# Substitutions in an antibody Fv against a Streptosporangiales carrier domain-containing protein

The surface that the binder covers is assembled from three stretches of the target, a carrier domain-containing protein from Streptosporangiales. Helical segments from the beginning, middle and end of the chain, together with their adjoining loops, present a mixture of hydrophobic, polar and charged residues.

Target sequence: MTAVPDPGPHADLRRWLIERVAVYLRRPPAEIDPTVKLRAYGLDSIHALSLCVDVEEAVGLLVEPTLAWDHPTIDDIAAHLADLLSGDRTGQGPADTD

Starting antibody Fv: VH: QVQLQESGPGLVKPSETLSLTCTVSGFFASVNTIHWVRQAPGKGLEWLGVIYTDRGTNYNTPFTSRLTISVDTSKNQFSLKLSSVTAADTAVYYCARSIQRAFWHWGQGTLVTVSS VL: EIVLTQSPDFQSVTPKEKVTITCRASQSVSSYLHWYQQKPDQSPKLLIKHASTLHSGIPSRFSGSGSGTDFTLTINSLEAEDAATYYCQQSYNEPLTFGQGTKLEIK

Predicted structure:
């Protein structure tokens, strides 16, 4: 057991995504910059679909097959997934004011 | 594939504290909103409370003075503590994971009996 | 607190018939109304989310409709395996609440 502070959903998702993308690209995780467009690393459509499957299996969210194109960086994907997860709070959304 | 498993003692004495653990497998606890729901024998479902990904909690009104829900993200474990129990607290206790406000994943449930 | 009232409490039904279960909320819950199935000695299982969206893996004979205060779960050709208790649940406001349940049995 570690005493590491709780990094929150965005930081955990970023770390996990770096590890997954590093596997797809056959690069060390340290070489993966979460702010760089995945297309710039040469991520192809098979890798992008594999990421969608991995996200669905690991996080339990259904995502569009266009995930890596709609959200072109690891940080963009992490933010999108974190937003989907945080939408659990009641009283959110346009119809919630009644 | 996210899986939830409740654990804890099946028998608790009146006036003591009921303490349960929900272990999450499949991903980090920090990305999970976990609810606790109970069901008395032969009765319906009763929502107890929630812990969100930001660690904020909310408890159903009858339980606000007795209930604590917490998380240990390093162990992927959520905890429920209900103090000062009586026979009325005898129930099957479930943890459930919500996604977009629906309970997508439920543990198998654990029966807790409050008896002398 | 938002009270959910289901109707009927109990129904004995013939296989292949259409079954309708209603859930009425004491105030609007918009579309934040979900349906669960619970078989004896099992955990509840999500069927319908957000009033009308079929959850992954659930047979298409199940459907949901409604918004606001009046909601319906429909089973369009009852199968023997559908004998269970059905609950509606709102997630519009905390405390989250469940209906009292509707038990379906097969004749």
């Amino acid at each position: 057991m570690t005493a590491v502070p709780d990094p929150g959903p965005h930081a955990d998702l970023r770390r996990w995504l770096i590890e997954r993308v590093a596997v797809y690209l056959r690069r060390p995780p340290a070489e993966i910059d979460p702010t760089v467009k995945l297309r710039a690393y040469g991520l192809d459509s098979i890798h992008a679909l594999s990421l969608c499957v991995d996200v669905e299996e690991a996080v339990g969210l259904l995502v569009e097959p266009t995930l890596a194109w709609d959200h072109p960086t690891i940080d963009d994907i992490a933010a999108h997934l974190a937003d989907l997860l945080s939408g659990d709070r009641t009283g959110q959304g346009p119809a919630d004011t009644d | 594939q996210v899986q939830l498993q409740e654990s804890g003692p099946g028998l608790v004495k009146p006036s003591e504290t009921l303490s349960l653990t929900c272990t999450v497998s499949g991903f980090f606890a920090s990305v999970n909103t976990i609810h606790w729901v109970r069901q008395a024998p032969g009765k319906g479902l009763e929502w107890l409370g929630v812990i969100y990904t930001d660690r904020g909690t909310n408890y159903n009104t009858p339980f606000t003075s007795r209930l604590t829900i917490s998380v240990d993200t390093s162990k992927n474990q959520f905890s429920l503590k209900l103090s000062s129990v009586t026979a009325a607290d005898t129930a099957v206790y479930y943890c459930a994971r919500s996604i977009q406000r629906a309970f997508w994943h439920w543990g198998q449930g654990t029966l807790v009996t409050v008896s002398s | 607190e938002i009270v959910l009232t289901q109707s009927p409490d109990f129904q004995s039904v013939t296989p292949k018939e259409k079954v309708t279960i209603t859930c009425r909320a004491s105030q609007s819950v918009s579309s934040y109304l979900h349906w669960y199935q619970q078989k004896p000695d099992q955990s509840p299982k999500l069927l319908i989310k957000h009033a009308s969206t079929l959850h992954s893996g659930i047979p298409s004979r199940f459907s949901g409709s409604g918004s606001g205060t009046d909601f319906t779960l429909t089973i369009n050709s009852l199968e023997a395996e559908d004998a269970a208790t059905y609950y509606c649940q709102q997630s519009y406001n905390e405390p989250l609440t469940f209906g009292q349940g509707t038990k379906l049995e097969i004749k």

All structures and binding changes described here are predictions of a computational model, not experimental observations. Numbering is sequential along each chain, and binder residues are labelled heavy or light. Each design is built on and compared with the reference, the best design so far, which at first is the starting Fv.

## Design 1: heavy isoleucine 99 and glutamine 100 to histidine, light glutamine 27 to asparagine

Two histidines enter CDR-H3, and an amide side chain in CDR-L1 is shortened. The starting Fv cannot be placed reliably on the target, so the old contacts are unknown. Checked in silico, the combination looks like a downgrade. Placement remains uncertain, and no single substitution can be blamed.

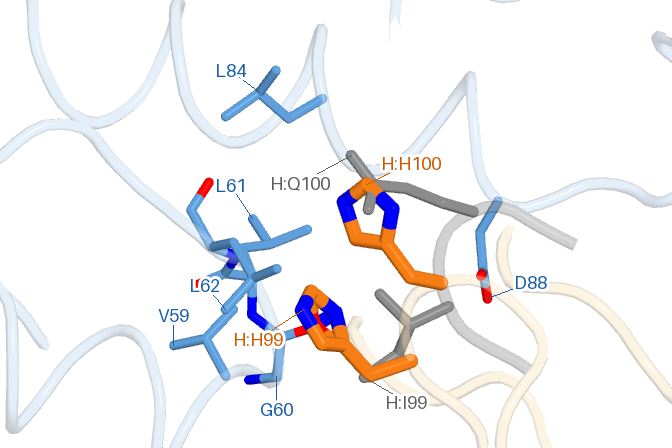
Heavy isoleucine 99 and glutamine 100 to histidine, with old side chains gray, new ones orange and target residues, including Gly60, Leu61 and Asp88, blue. In every panel, a dashed line is a polar contact in that particular model; a bond that most other predictions lack is treated as absent in the text.

## Design 2: light serine 30 to isoleucine

Light Ser30 in CDR-L1, with no known partner, gives way to a branched hydrophobic residue. The change leaves predicted affinity about the same. There is still no dependable pose to interpret, and serine is retained.

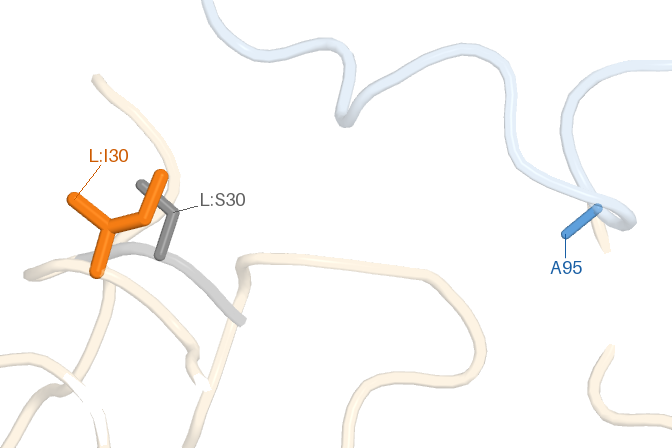
Light serine 30 to isoleucine, shown with target Ala95.

## Design 3: heavy aspartate 54 to proline, light serine 30 to glycine, light tyrosine 92 to asparagine

These substitutions remove a charge from CDR-H2, a hydroxyl from CDR-L1 and a ring from CDR-L3, none with established contacts. Modelled binding drops. The pose is again too uncertain to suggest why.

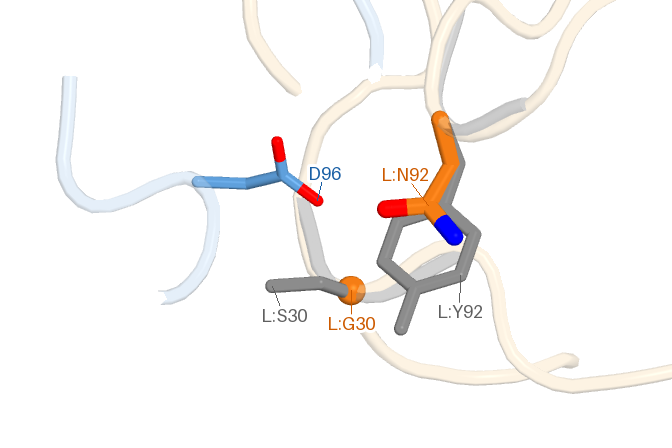
Light tyrosine 92 to asparagine and serine 30 to glycine, shown with target Asp96, with the old binder laid onto the new pose.

## Design 4: heavy phenylalanine 28 to proline

Proline replaces heavy Phe28 in CDR-H1, whose contacts are so far undefined. In silico, the exchange looks like a wash. Heavy Pro28 can be located against target Asp12 and Trp16, but identifiable contacts need not mean stronger predicted binding. The starting Fv remains the reference.

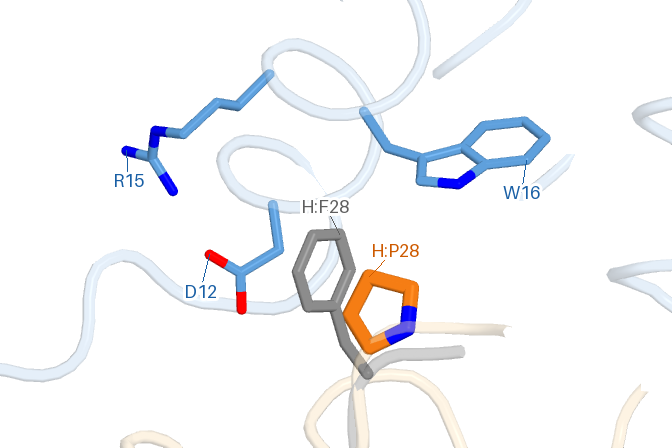
Heavy phenylalanine 28 to proline, shown with target Asp12, Arg15 and Trp16.

## Design 5: heavy tyrosine 52 to leucine

Heavy Tyr52 in CDR-H2, also without assigned contacts, trades its phenol ring for an aliphatic side chain. The change decreases computed affinity. Neither version has a trustworthy pose, so the loss is unexplained.

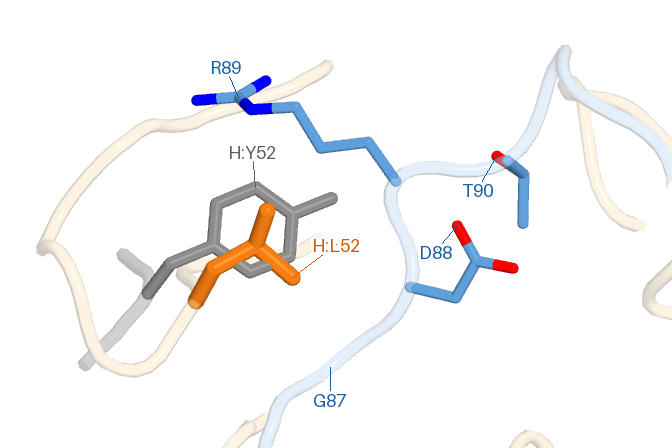
Heavy tyrosine 52 to leucine, shown with target Gly87 through Thr90.

## Design 6: light glutamate 94 to aspartate

Light Glu94 in CDR-L3, whose partners are unknown, loses one methylene group and keeps its charge. Predicted binding rises. The Fv now takes a defined pose, with light Asp94 hydrogen bonded to target Thr90. The shorter side chain may hold its carboxylate in place at less cost in flexibility. This design becomes the reference.

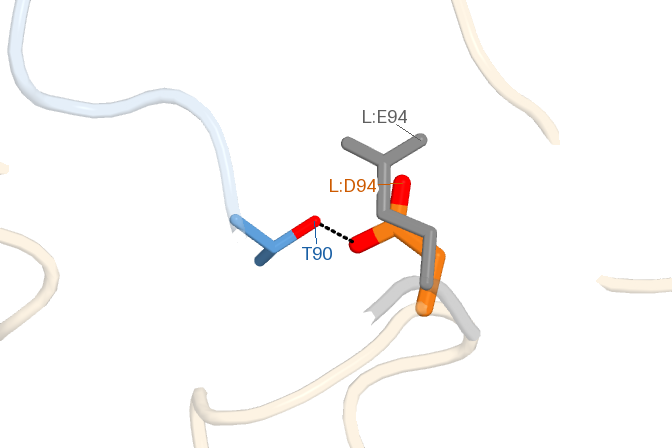
Light glutamate 94 to aspartate, shown with target Thr90.

## Design 7: heavy serine 98 to arginine

Heavy Ser98 in CDR-H3, which hydrogen bonds to target Asp88, becomes a long, positively charged residue. By computation, this looks like a downgrade. Arginine could complement the aspartate, but the pose becomes uncertain, perhaps because the surrounding loops, as they stand, do not accommodate it.

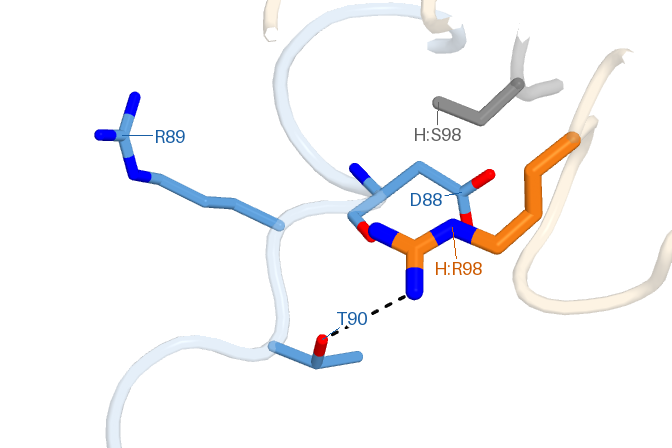
Heavy serine 98 to arginine, shown with target Asp88, Arg89 and Thr90.

## Design 8: heavy serine 30 to proline

Proline replaces heavy Ser30 in CDR-H1, a hydrogen-bond partner of target Asp12. The substitution decreases predicted affinity, and no reliable pose remains. Proline has neither a hydroxyl nor a backbone NH, and in this setting the lost bond may go uncompensated.

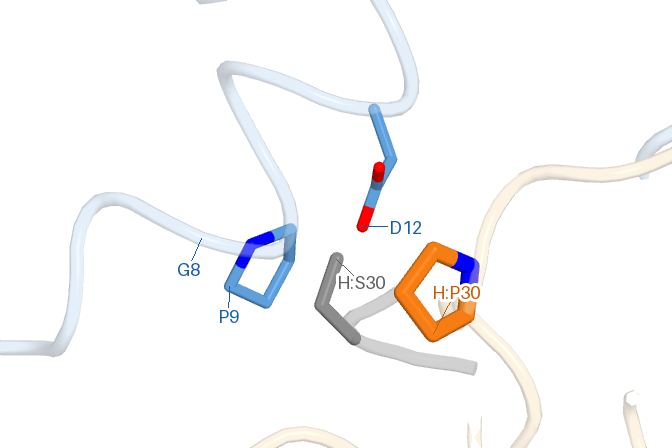
Heavy serine 30 to proline, shown with target Gly8, Pro9 and Asp12.

## Design 9: heavy isoleucine 99 to lysine

Heavy Ile99, which rests against target Gly60 and Leu61, becomes lysine. Modelled binding drops sharply. The new contacts cannot be assigned, but a flexible, charged side chain may be a poor replacement for hydrophobic packing in the reference pose.

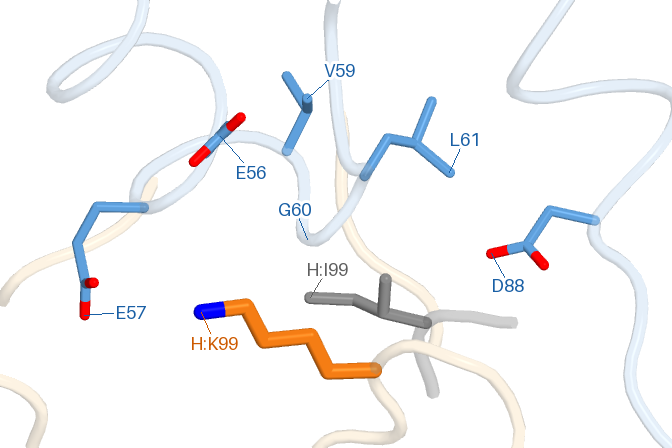
Heavy isoleucine 99 to lysine, shown with target residues including Glu56, Gly60 and Leu61.

## Design 10: heavy serine 98 to tyrosine

Heavy Ser98, the partner of target Asp88, is exchanged for a residue that carries its hydroxyl on a large ring. Checked in silico, this looks like a step down. The pose loses definition, possibly because the hydroxyl now sits too far out to reproduce the serine's bond.

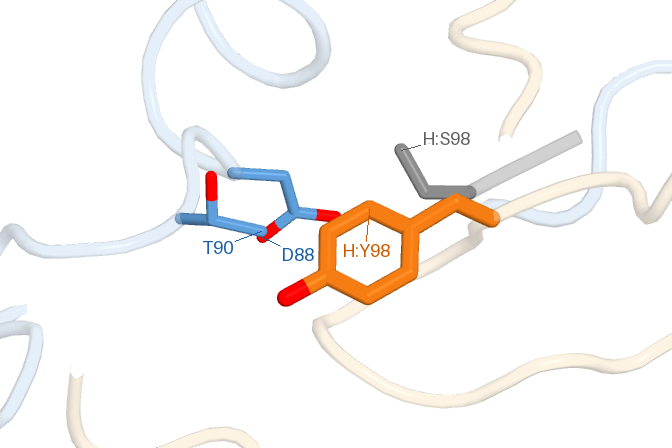
Heavy serine 98 to tyrosine, shown with target Asp88 and Thr90.

## Design 11: heavy isoleucine 99 to valine, heavy glutamine 100 and light tyrosine 92 to methionine

Of the residues replaced, heavy Ile99 contacts target Gly60 and Leu61, heavy Gln100 hydrogen bonds through its backbone to target Asp88, and light Tyr92 grazes target Thr90 and Gly91. Together the changes decrease expected affinity. The pose is unresolved, and although reduced packing by valine could contribute, the effects cannot be separated.

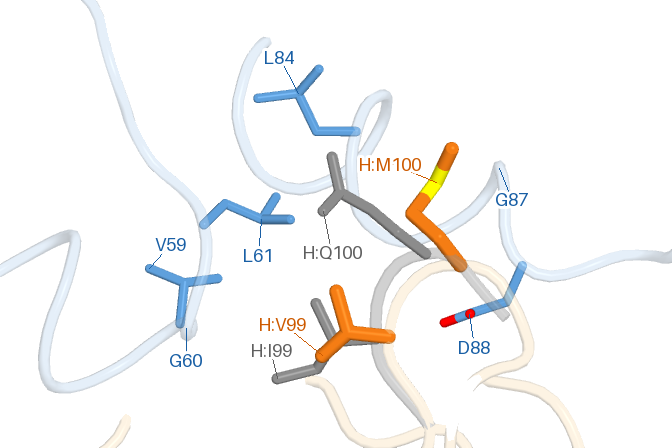
Heavy glutamine 100 to methionine and isoleucine 99 to valine, laid onto the earlier pose, with target residues including Gly60, Leu61 and Asp88.

## Design 12: heavy serine 30 to proline, serine 98 to arginine and isoleucine 99 to lysine

The substitutions of designs 7, 8 and 9 are combined. They replace the serines bonded to target Asp12 and Asp88 and the isoleucine lying against target Gly60 and Leu61. Predicted binding rises greatly.

The pose shifts. Heavy Pro30 rests on target Asp12. Heavy Arg98 lies against target Asp88, forming a salt bridge with it and a hydrogen bond to its backbone, while heavy Lys99 pairs with target Glu56 and contacts Gly60. Elsewhere, heavy Phe28 and Asn32 gain hydrogen bonds to the backbone of target Ala58, and heavy Val31 gains target Val59 while losing Pro9. Heavy Phe27 leaves target Trp16, and heavy Thr33 leaves target Asp88.

Each substitution alone is unfavorable, so their effects are not additive. Together they probably support a new seating in which both positive charges reach acidic partners. All three are carried into the new reference.

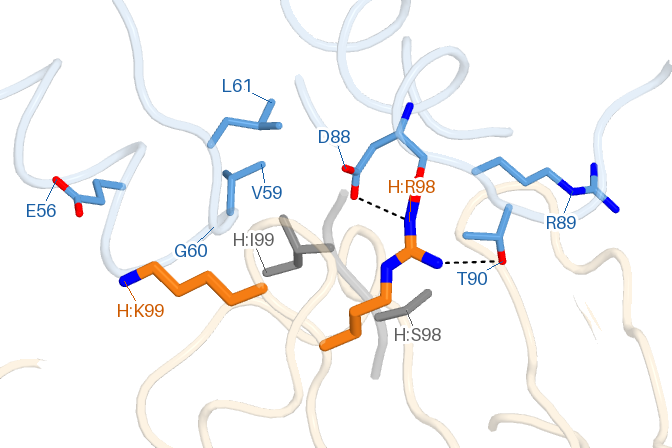
Heavy isoleucine 99 to lysine and serine 98 to arginine, shown with target residues including Glu56, Gly60 and Asp88.

## Design 13: heavy valine 31 to alanine, heavy asparagine 32 to glutamine, light serine 91 to arginine

Before substitution, heavy Val31 sits among target Leu13, Val59 and Leu85, heavy Asn32 bonds to the backbone of target Ala58, and light Ser91 brushes target Thr90. In silico, the trio looks like a major downgrade, and the pose becomes unreliable. Lost hydrophobic contact, an overlong amide or a crowded arginine could each contribute.

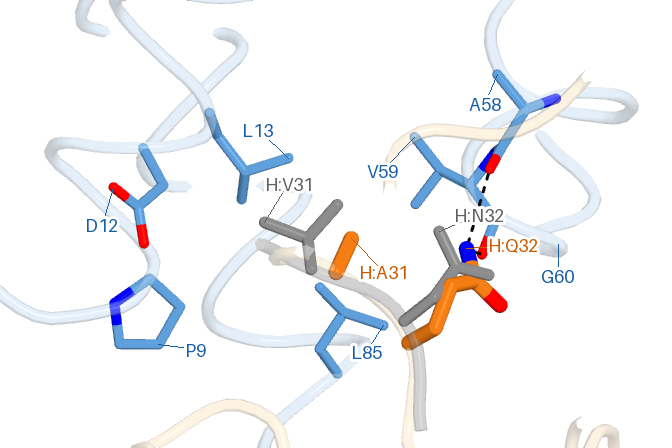
Heavy valine 31 to alanine and asparagine 32 to glutamine, shown with target residues including Leu13, Ala58, Val59 and Leu85.

## Design 14: heavy arginine 101 to proline

Proline replaces heavy Arg101, which only skims target Asp88, Arg89 and Thr90. The change greatly decreases computed affinity and leaves no dependable pose. Such slight contacts hardly explain the loss, so proline may instead distort the CDR-H3 backbone.

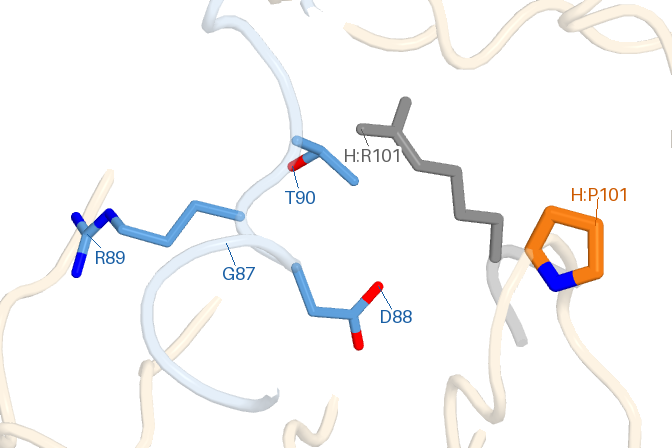
Heavy arginine 101 to proline, shown with target Gly87 through Thr90.

## Design 15: heavy threonine 53 to tyrosine

Heavy Thr53 in CDR-H2, which touches target Leu85, becomes a larger, aromatic residue. Modelled binding rises. Heavy Tyr53 spreads across target Pro9, Leu85, Ser86 and Arg89 and hydrogen bonds to the Ser86 backbone.

This broader fit apparently outweighs the loss of packing between heavy Val31 and target Leu85 and between light Asp94 and target Gly91, and of a hydrogen bond from heavy Tyr52 to the target Thr90 backbone. The design becomes the reference.

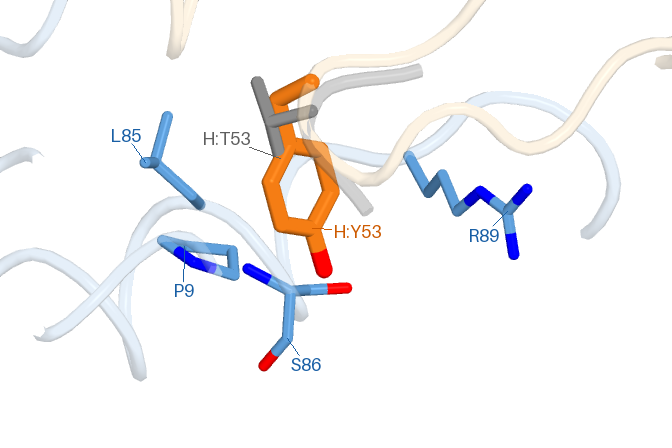
Heavy threonine 53 to tyrosine, shown with target Pro9, Leu85, Ser86 and Arg89.

## Design 16: heavy aspartate 54 to phenylalanine, heavy arginine 97 to lysine, light serine 91 to asparagine

In the reference, heavy Asp54 forms a salt bridge with target Arg89, heavy Arg97 bonds to the backbone of target Glu57, and light Ser91 grazes target Thr90. By computation, replacing all three looks like a severe downgrade.

The Fv adopts a different pose. Heavy Phe54 contacts target Asp12, Leu13, Trp16, Ala58 and Val59, and bonds backbone to backbone with Ala58. Heavy Lys97 scarcely reaches target Glu57, and light Asn91 has no lasting contact. The new packing seemingly fails to repay the lost polar interactions, though no substitution is isolated.

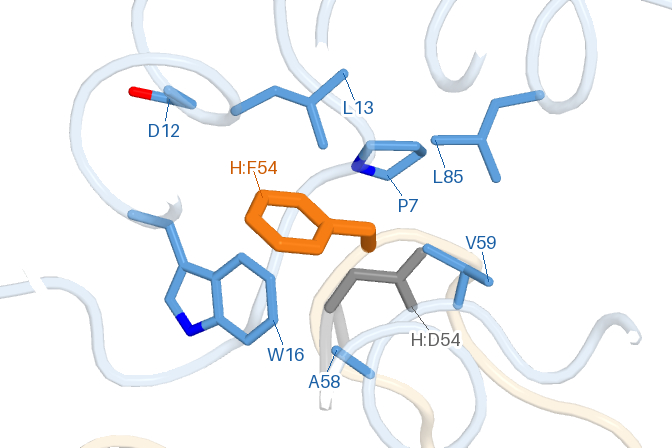
Heavy aspartate 54 to phenylalanine, shown with target residues including Leu13, Trp16 and Val59, with the old binder laid onto the new pose.

## Design 17: heavy arginine 101 to tyrosine

Tyrosine replaces heavy Arg101, which in this reference bonds to the backbone of target Arg89 and lies against Thr90. The change decreases predicted affinity.

Heavy Tyr101 hydrogen bonds to target Asp88 and the Gly87 backbone and contacts Asp88, Thr90 and Gly91. Heavy Arg98 gains a bond to the target Arg89 backbone, and light Tyr32 and Ser91 engage target Gly91. These gains do not explain the decline. Since proline also fares worse here, arginine's charge may matter near this acidic target.

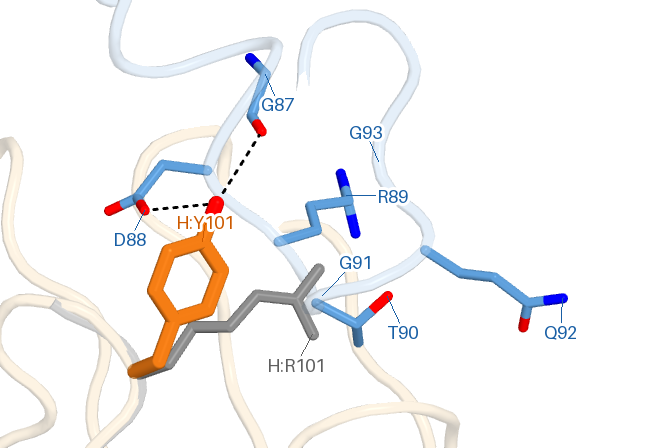
Heavy arginine 101 to tyrosine, shown with target Gly87 through Gly93.

## Design 18: heavy proline 30 to serine

Heavy Pro30, resting on target Asp12, reverts to the original serine. Computed binding drops steeply. Heavy Ser30 both touches and hydrogen bonds to target Asp12, and heavy Val31 regains target Pro9. However, heavy Phe28 loses target Asp12, and heavy Lys99 loses its salt bridge with target Glu56.

This reversion shows that proline, unfavorable in design 8, helps in the present setting. Its rigidity probably holds CDR-H1 in a shape that supports the shifted pose.

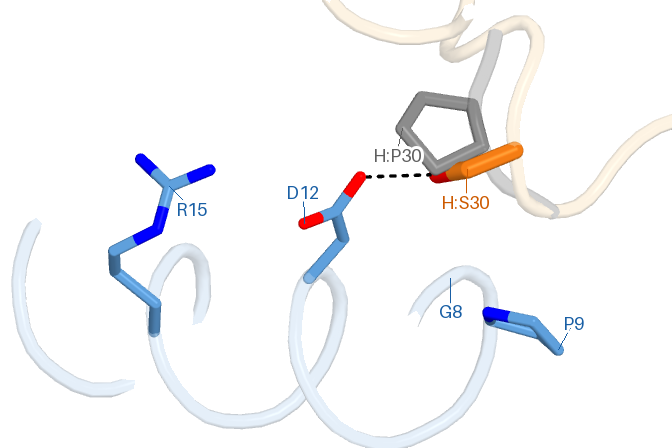
Heavy proline 30 to serine, shown with target Gly8, Pro9, Asp12 and Arg15.

## The resulting Fv

Design 15 is the best overall, with a confidently modelled interface and far better predicted binding than the start. It carries light Asp94 and heavy Pro30, Tyr53, Arg98 and Lys99.

Final sequence: VH: QVQLQESGPGLVKPSETLSLTCTVSGFFAPVNTIHWVRQAPGKGLEWLGVIYYDRGTNYNTPFTSRLTISVDTSKNQFSLKLSSVTAADTAVYYCARRKQRAFWHWGQGTLVTVSS VL: EIVLTQSPDFQSVTPKEKVTITCRASQSVSSYLHWYQQKPDQSPKLLIKHASTLHSGIPSRFSGSGSGTDFTLTINSLEAEDAATYYCQQSYNDPLTFGQGTKLEIK

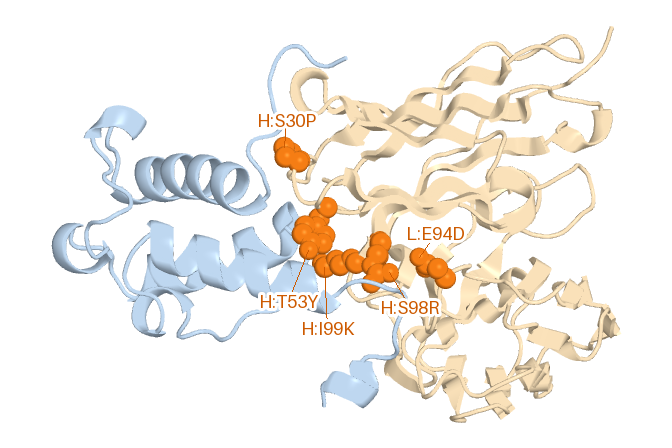
The whole final complex, with the target pale blue, the binder pale orange and side chains that differ from the start as orange spheres.

## What this target wants from a binder

The predictions favor an interface carried by the heavy chain. In CDR-H1, aromatic Phe28 covers target Asp12, Trp16 and Ala58, hydrophobic Val31 meets target Leu13 and Val59, and Asn32 bonds to the target Ala58 backbone. In CDR-H2, a large ring with a hydroxyl suits position 53, beside target Pro9, Leu85 and Ser86.

Complementary charges accompany this packing: heavy Asp54 pairs with target Arg89, heavy Arg55 with target Asp6 and Asp12, and heavy Lys99 with target Glu56. Heavy Arg97, Arg98 and Arg101 hydrogen bond to the target backbone at Glu57, Asp88 and Arg89, respectively. Heavy Pro30, Arg98 and Lys99 are favored as a set. At light position 94 the shorter acid is preferred, although it is not among the final contacts.

The predictions argue against introducing members of that set singly, restoring heavy Ser30 once the set is present, or replacing heavy Arg101 with proline or tyrosine. Grouped substitutions that disturb heavy Val31 and Asn32, or heavy Asp54 and Arg97, also fare poorly. Extra contacts alone are an unreliable guide, because the value of a side chain appears to depend on the pose that the other residues support.